Researcher: The target is an Hpt domain-containing protein from Alphaproteobacteria: MTSESTWDESIVLDVAHLDGYTGGDTELAREVLKIFIDNAPSYLADLGDADCQSWRSSAHKLKGAARGIGAWRLARAAERAEFLGEPAANDDRRVAILKEMSARLEQLKERIQSF

The starting design is a 94-residue minibinder: SEEEEEEEEESEEEESEELRERVERLFRVIMDLLGMGGPEFAELQKELKEFFEMFERGADNPNEEVFRKLLAYLREILRQYRRAREERERRERQ

Predicted starting complex, target first:
């Protein structure tokens, strides 16, 4: 295992990954995806307000959820956030990765709307 | 014939093992997504966790009909969660 996961970061949403769990049930897949995009904006805002001690675990949870639905591009950004460990709230790296995760979440929302 | 019955049993076991794996993966995905939703739906998470634990302890491998019923159940539960969240957000905007 390398230090970064092997996910193809260019993939906004891997529908085949999700179909593997849902058995091709498109309506279930839509419900799963809608729960993610309904919850993720508030979760990311909360992550932005997290103290440094809770940052890693909070980023890890977002990474796991994004990976679970096949959102590889967002999952990679969340993995990079996790790797920061316990950054202070004004750490430039923390500010930058929050902005990147927000941008990738918007891409995912647009992709899900066309699903 | 006994050979035909034995071949059907072996095929059903392989299909059931594959279906069990899909159920486990789907459950993990759903629980992760609900965990992001905050405490409003903690009771739903608890109910689903208890359901999955019961499924693991008591279920033989599922067949396709059981799997489809499980998917329909999960779909309805997720719709109820999403509708409740949308109503909460609408009230907060007003």
């Amino acid at each position: 295992m390398t230090s970064e996961s092997t996910w193809d970061e260019s993939i906004v949403l891997d529908v085949a990954h999700l179909d593997g769990y849902t058995g091709g049930d498109t309506e279930l897949a839509r419900e799963v995806l809608k729960i993610f995009i309904d919850n993720a904006p508030s979760y990311l805002a909360d992550l932005g307000d997290a103290d440094c001690q809770s940052w890693r675990s909070s980023a890890h949870k977002l990474k796991g959820a994004a990976r679970g639905i096949g959102a590889w591009r967002l999952a990679r950004a969340a993995e990079r956030a996790e790797f920061l460990g316990e950054p202070a709230a004004n750490d430039d790296r923390r500010v930058a990765i929050l902005k990147e995760m927000s941008a990738r979440l918007e891409q995912l929302k647009e992709r899900i709307q066309s699903f | 014939s006994e050979e035909e019955e034995e071949e059907e049993e072996e095929s059903e076991e392989e299909e059931s093992e594959e279906l069990r794996e899909r159920v486990e993966r789907l459950f993990r995905v759903i629980m992760d997504l609900l965990g992001m939703g905050g405490p409003e739906f903690a009771e739903l998470q608890k109910e689903l966790k208890e359901f999955f634990e019961m499924f693991e302890r008591g279920a033989d491998n599922p067949n396709e009909e059981v799997f489809r019923k499980l998917l329909a159940y999960l779909r309805e539960i997720l719709r109820q969660y999403r509708r409740a969240r949308e109503e909460r957000e609408r009230r907060e905007r007003q």

Where do they meet?

Modeller: On a mostly helical surface. The binder's helix 1 covers a hydrophobic patch including target Tyr21, Leu28, Val32, Ile35, Phe36 and Ala65. Its helix 3 runs along a polar edge including target Asp25, Glu31, Asp38 and Asn39. Every structure and binding effect we discuss is computed, not measured. Each round edits the template, meaning the best binder so far.

Researcher: The first round is L26Y. The binder's Leu26 rests against target Tyr21 and Leu28. What does it do to the strength of the complex?

Modeller: It is predicted to weaken it greatly. No reliable pose emerges, perhaps because tyrosine fits poorly in a space that suits leucine.

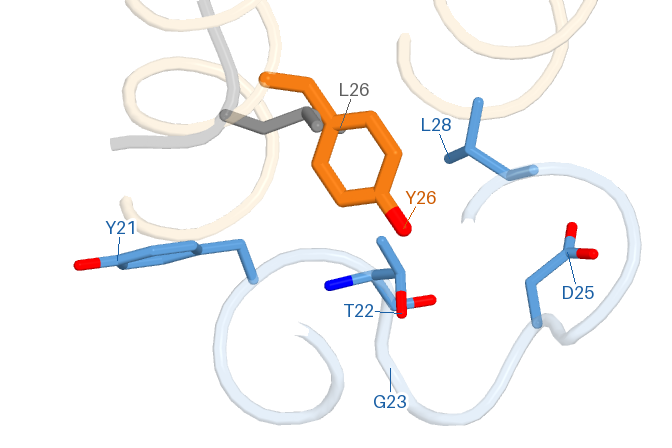
L26Y laid onto the template's pose near target Tyr21 and Leu28, with the old side chain gray, the new one orange and target residues blue. In every panel, a dashed line is a polar contact in that particular model; the text counts only contacts that most of the models share.

Researcher: The binder's Leu78 lies against target Glu31 and Ile35. Should I expect L78A to boost binding?

Modeller: No, expect a decline. Alanine keeps no steady contact, the pose shifts, and binder Met36 leaves target Phe36 and Asn39. Leucine's bulk probably helps seat this template.

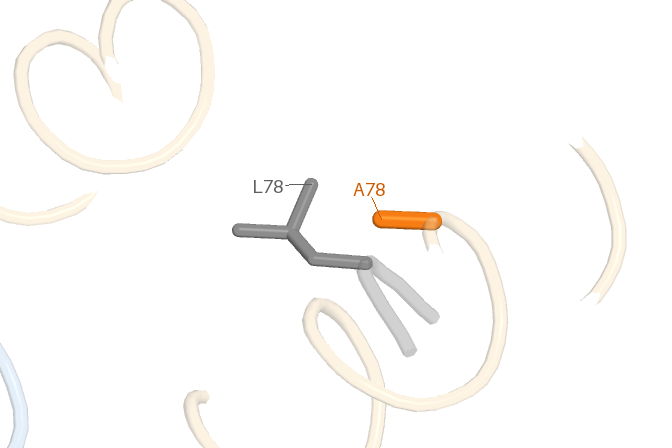
L78A with the old binder laid onto the new pose and no target residue near enough to draw.

Researcher: The binder's Arg85 hydrogen-bonds to target Asn39 and the backbone of Asp38. Does R85N hurt binding?

Modeller: Yes, it is predicted to. Asparagine only grazes target Asp38, and binder Leu33 loses target Ala65 and Ile69. The position probably needs a longer reach.

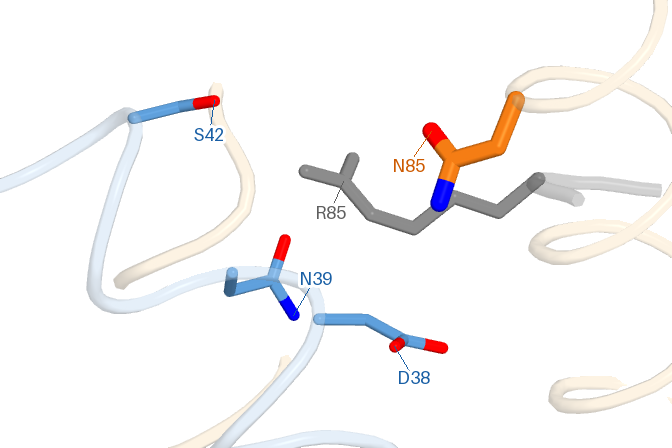
R85N beside target Asp38, Asn39 and Ser42.

Researcher: Next come F67W, L78D and R82N. Binder Phe67 brushes target Tyr21 and Gly23, Leu78 meets target Glu31 and Ile35, and Arg82 pairs with target Glu31 and touches Lys34. What is the impact on binding strength?

Modeller: Predicted strength falls sharply, with no dependable pose. Aspartate could be repelled by target Glu31, but the edits cannot be separated.

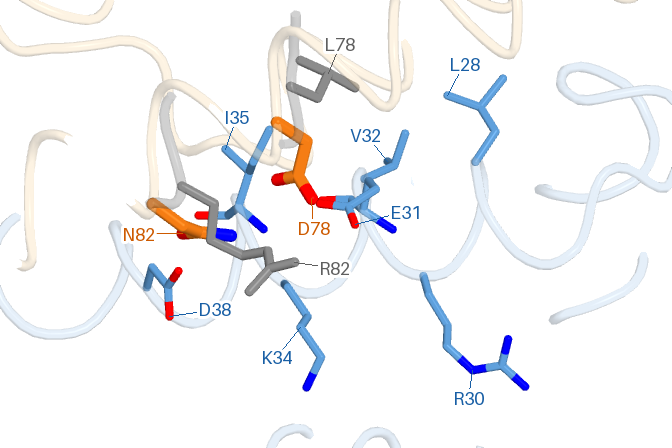
L78D and R82N laid onto the template's pose near target Glu31, Lys34 and Ile35.

Researcher: What do R25F, L26F and M36Y do to the complex? Binder Arg25 and Leu26 both touch target Tyr21, while Met36 nestles among target Phe36, Asn39, Ala40, Tyr43, Lys61 and Ala65.

Modeller: They weaken it severely in the prediction, leaving the binder's placement uncertain. Rigid rings may crowd the patch, though no single edit can be blamed.

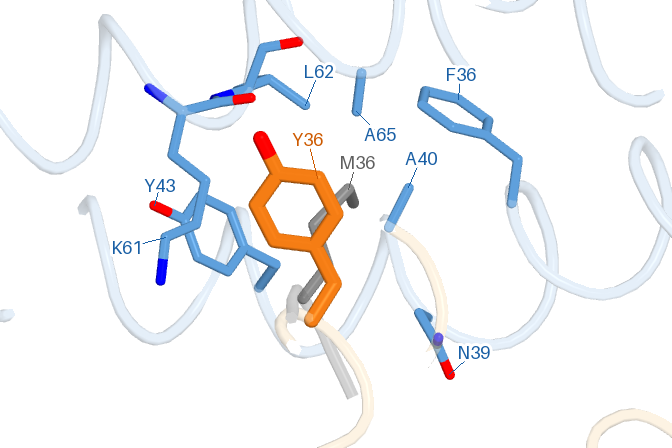
M36Y laid onto the template's pose among target Phe36, Tyr43 and Lys61.

Researcher: Binder Arg22 skims target Gly20, Tyr21 and Gly23. Leu33 sits against target Val32, Ile35, Phe36, Ala65 and Ile69, and Met36 fills its pocket. Should I expect a boost from R22Y, L33S and M36K?

Modeller: No, expect a steep decline, with no credible pose. A small polar serine and a charged lysine would plausibly suit this oily surface badly, but neither is tested alone.

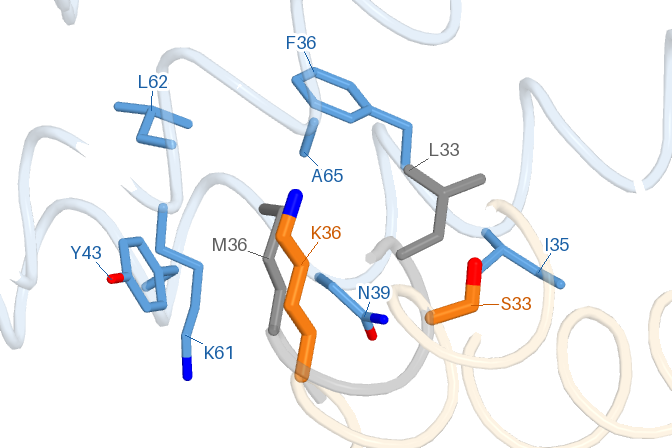
M36K and L33S laid onto the template's pose near target Ile35, Phe36 and Tyr43.

Researcher: Do E15L, R25M and G37L hurt binding? Binder Glu15 has no lasting contact, Arg25 leans on target Tyr21, and Gly37 just reaches target Asn39.

Modeller: Yes, modelled binding worsens. Binder Leu15 stays clear, Met25 touches target His17 and Tyr21, and Leu37 finds target Ile35. However, binder Leu26 loses target Leu28 and binder Leu33 loses target Val32. The new contacts may come at the expense of the central fit.

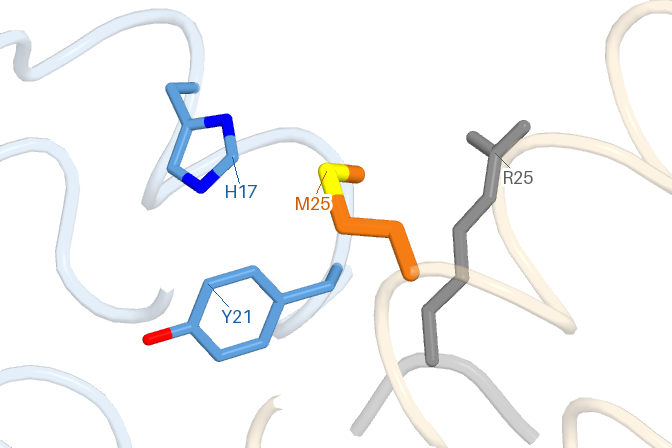
R25M beside target His17 and Tyr21.

Researcher: Binder Leu26 and Val29 share target Tyr21, Val29 also meets target Gly68, and Leu33 covers the patch's middle. How do L26V, V29K and L33M affect binding strength?

Modeller: Computed strength drops heavily, and no pose is trustworthy. Burying lysine's charge could be costly, although either reshaped neighbour might also be responsible.

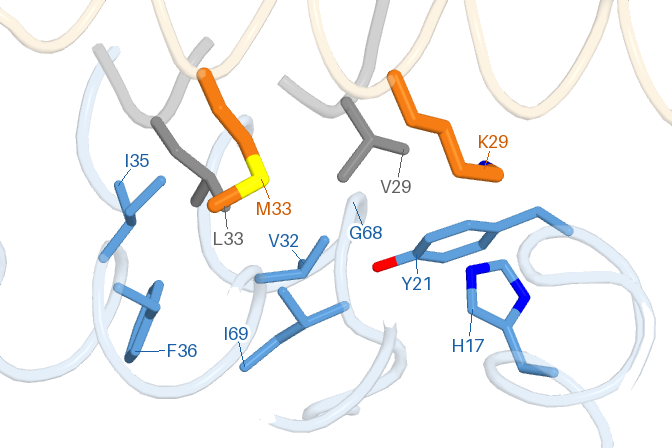
L33M and V29K near target Tyr21, Val32, Phe36 and Gly68.

Researcher: What does V29A do to the complex, trimming that valine beside target Tyr21 and Gly68?

Modeller: Nothing notable is predicted. Alanine keeps both contacts, so a small nonpolar side chain seems sufficient. Binder Asp32 gains a salt bridge to target Arg67, while binder Leu26 loses target Leu28. The template keeps valine.

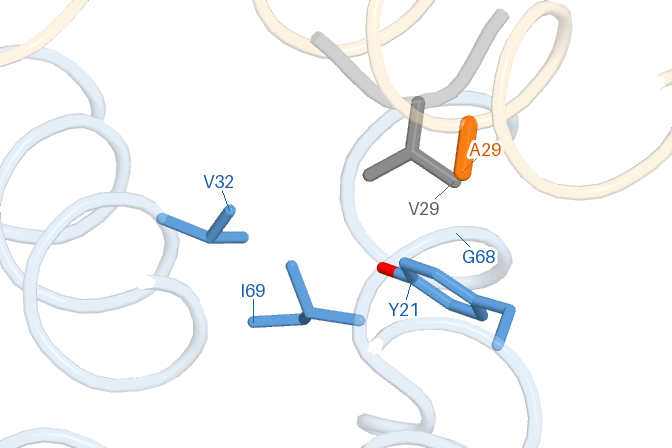
V29A beside target Tyr21 and Gly68.

Researcher: Binder Met36 reaches between target Phe36, Tyr43 and Ala65. Should I expect M36A to boost binding?

Modeller: No, expect a large decline. Alanine retains only target Tyr43. It likely leaves empty the pocket that methionine's long side chain fills.

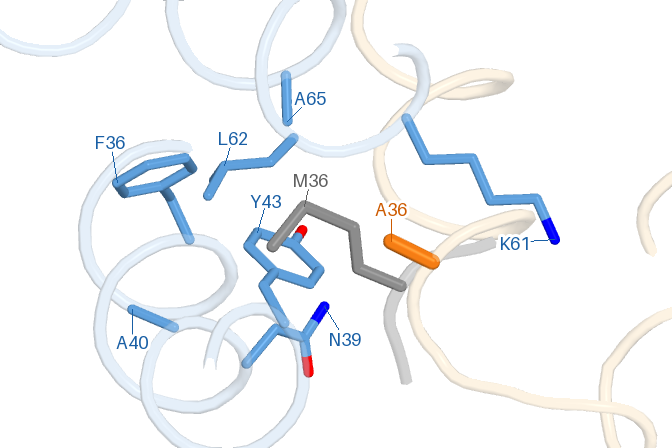
M36A among target Phe36, Asn39, Tyr43 and Ala65.

Researcher: Does L26N hurt binding, replacing the leucine against target Tyr21 and Leu28?

Modeller: Yes, badly, according to the prediction, and no convincing pose remains. Asparagine is near leucine's size but polar. Taken with tyrosine, this suggests the spot needs both the right shape and a nonpolar surface.

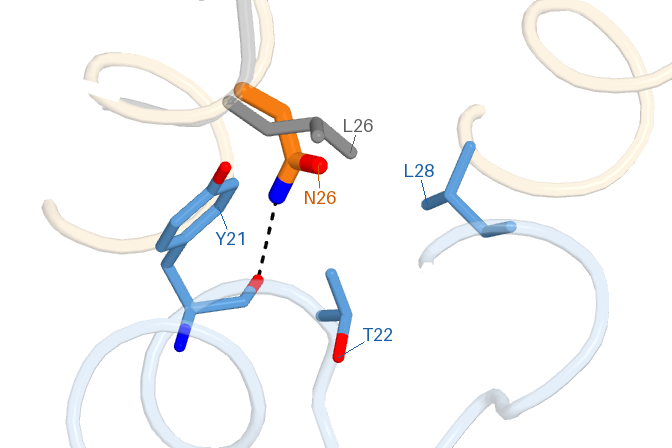
L26N near target Tyr21, Thr22 and Leu28.

Researcher: Now R22L, L26F and L71I. Binder Arg22 lightly contacts the stretch around target Tyr21, while Leu26 and Leu71 both meet target Leu28. What is the impact?

Modeller: Predicted binding decreases greatly, without a settled pose. Phenylalanine may misfit as tyrosine seems to, but the other edits could contribute.

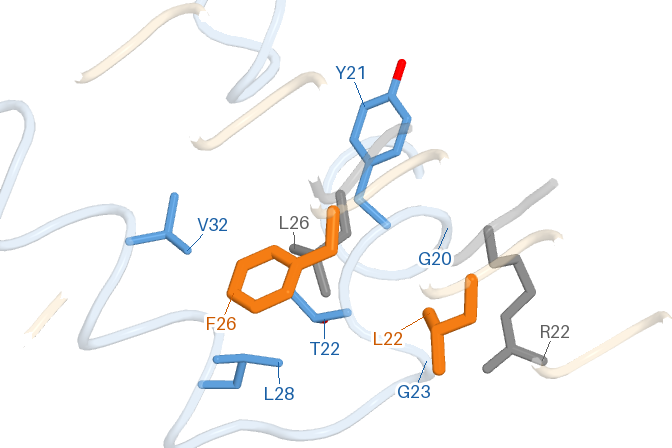
L26F and R22L near target Tyr21, Gly23 and Leu28.

Researcher: Binder Arg75 forms a salt bridge with target Asp25 and lies along Glu27 and Leu28. What does R75G do to the complex?

Modeller: It weakens the modelled complex. Glycine hardly reaches target Leu28 and Glu31, and binder Leu26 loses target Leu28. Removing a positive charge from this acidic edge probably costs something, and glycine may also loosen the helix.

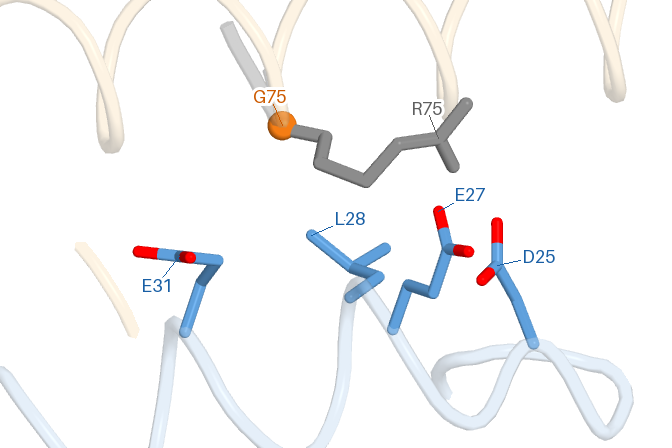
R75G near target Asp25, Glu27, Leu28 and Glu31.

Researcher: Binder Arg82 has a salt bridge to target Glu31 and rests on Lys34. Should I expect R82P to boost binding?

Modeller: Yes, a boost is predicted, and this becomes the template. Proline makes no stable contact, and binder Leu78 loses target Glu31 and Ile35. Meanwhile, binder Tyr81 gains a hydrogen bond and Arg85 a salt bridge, both to target Asp38, though Arg85 also nears the like-charged target Lys34. Proline usually disturbs helices, so it may reposition this stretch, but the contacts explain the gain only partly.

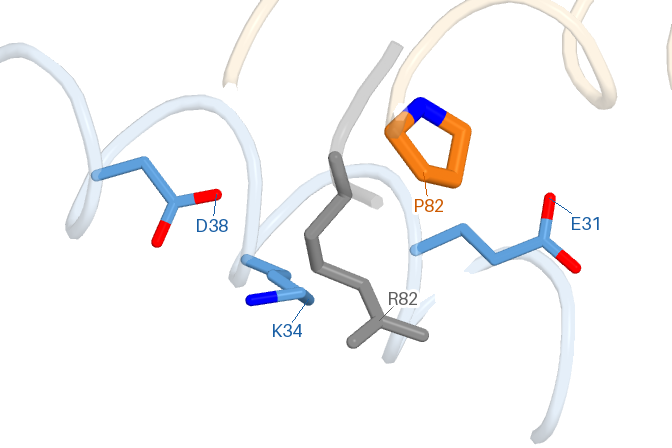
R82P near target Glu31, Lys34 and Asp38.

Researcher: Do L26R, F67L and Y81F hurt binding? In this template, binder Leu26 still meets target Tyr21 and Leu28, Phe67 touches target Thr22, and Tyr81 lies on target Ile35 and hydrogen-bonds to Asp38.

Modeller: Yes, the predicted loss is large, with no reliable placement. Arginine brings charge to a nonpolar spot and phenylalanine lacks tyrosine's hydroxyl. Either could matter, as could F67L.

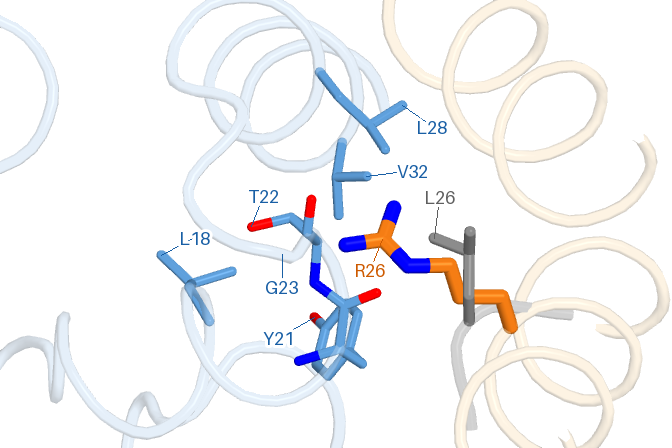
L26R laid onto the template's pose near target Tyr21, Leu28 and Val32.

Researcher: Binder Arg22 now touches target Tyr21 and hydrogen-bonds to Gly20's backbone. Binder Gly35 bonds through its backbone to target Lys61, and Tyr81 to target Asp38 through its side chain. What is the impact of R22V, G35Q and Y81I?

Modeller: Computed strength decreases. Binder Val22 meets target Thr22 and Gly23, Gln35 only grazes target Lys61, and Ile81 keeps just target Ile35. The lost hydrogen bonds may explain it, along with binder Leu26 leaving target Tyr21 and Leu28.

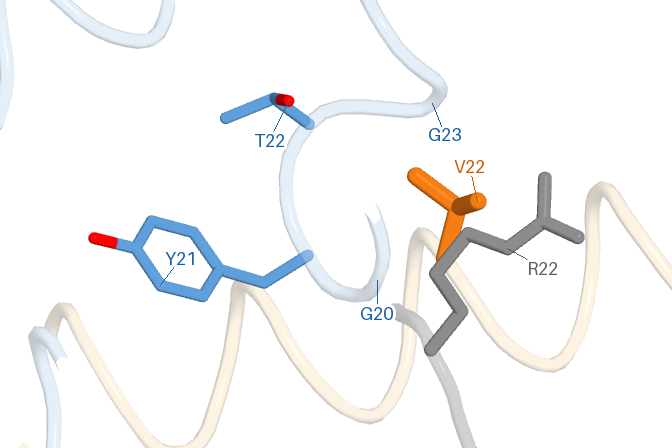
R22V beside target Gly20, Tyr21, Thr22 and Gly23.

Researcher: Binder Arg22, Arg25 and Leu26 all touch target Tyr21. What do R22W, R25I and L26F do to the complex?

Modeller: They are predicted to weaken it greatly, and no pose holds up. Crowding around target Tyr21 is plausible, though the individual effects are unknown.

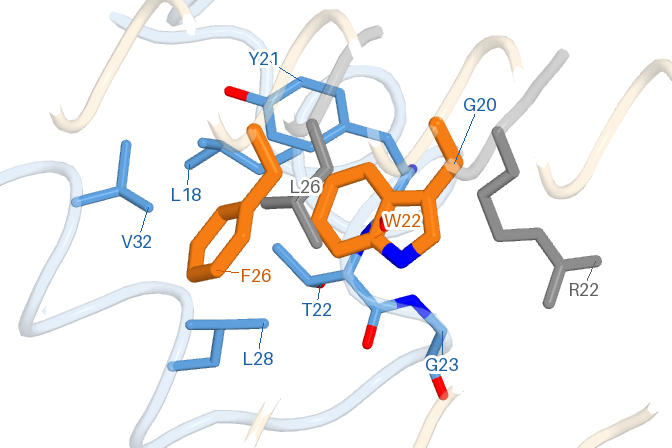
R22W and L26F laid onto the template's pose near target Gly20, Tyr21 and Leu28.

Researcher: Binder Met36 still contacts target Phe36, Asn39, Ala40, Tyr43 and Ala65. Should I expect M36L to boost binding?

Modeller: No, expect a major decline. Leucine finds no lasting contact, the pose shifts, and binder Tyr81 loses target Asp38. Hydrophobicity alone seems insufficient, and the pocket probably needs methionine's slender, flexible reach.

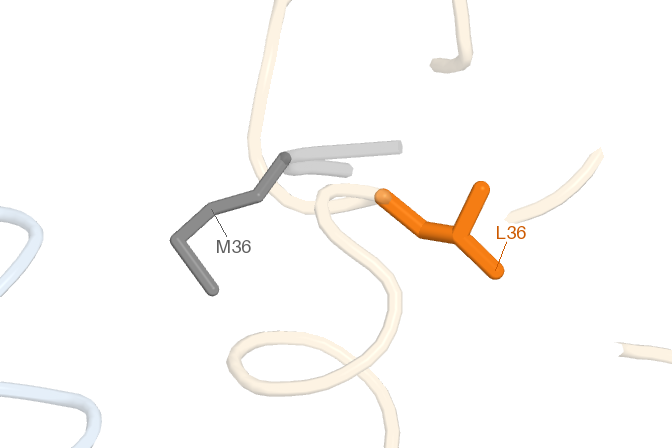
M36L with the old binder laid onto the new pose and no target residue near enough to draw.

Researcher: Do R25M, F67Y and R85Y hurt binding? Binder Arg25 touches target Tyr21, Phe67 touches target Thr22, and Arg85 pairs with target Asp38 while sitting near Lys34.

Modeller: No, they are predicted to help, and all three enter the template. Binder Met25 keeps target Tyr21, Tyr67 brushes target Tyr21 and Thr22, and Tyr85 rests on target Asp38. Binder Tyr81 gains a hydrogen bond to target Asn39, and binder Arg88 one to the backbone of target Asp38. Tyrosine at 85 may keep the needed reach while avoiding repulsion from target Lys34, but no edit can take sole credit.

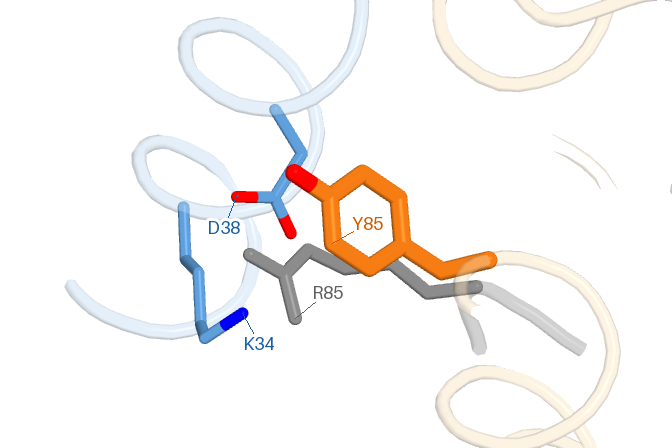
R85Y beside target Lys34 and Asp38.

Researcher: Which design is best overall?

Modeller: The one carrying R25M, F67Y, R82P and R85Y: SEEEEEEEEESEEEESEELRERVEMLFRVIMDLLGMGGPEFAELQKELKEFFEMFERGADNPNEEVYRKLLAYLREILRQYPRAYEERERRERQ

It is predicted to bind far better than the start, with a confidently modelled interface.

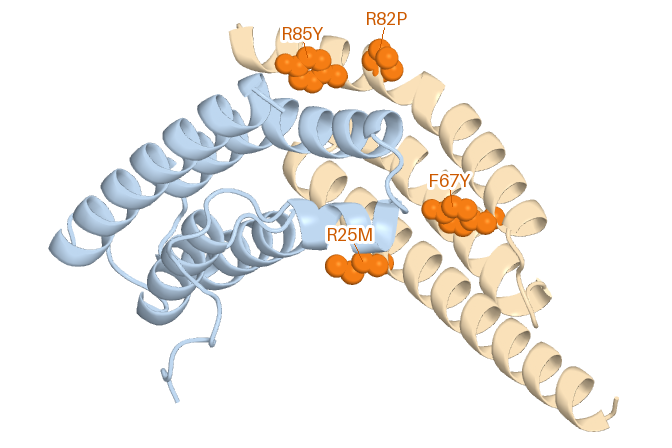
The final complex, with the target pale blue, the binder pale orange and side chains that differ from the start as orange spheres.

Researcher: So what does this target want from a binder?

Modeller: The predictions favor a closely fitted hydrophobic face on helix 1. That means leucine at 26 against target Tyr21 and Leu28, and methionine at 36 in the pocket by target Phe36 and Tyr43. Position 29 accepts valine or alanine. Leu33 looks central too, though it is never edited alone.

On helix 3, they favor arginine at 75 near target Asp25 and Glu31, tyrosine at 81 bonding to target Asp38 and Asn39, and a long side chain at 85. Proline is preferred to arginine at 82, so not every salt bridge needs keeping. Met25, Tyr67 and Tyr85 are supported only as a group.

The predictions argue against aromatic or polar replacements at 26, shorter or branched ones at 36, and cutting back positions 75, 78 or 85.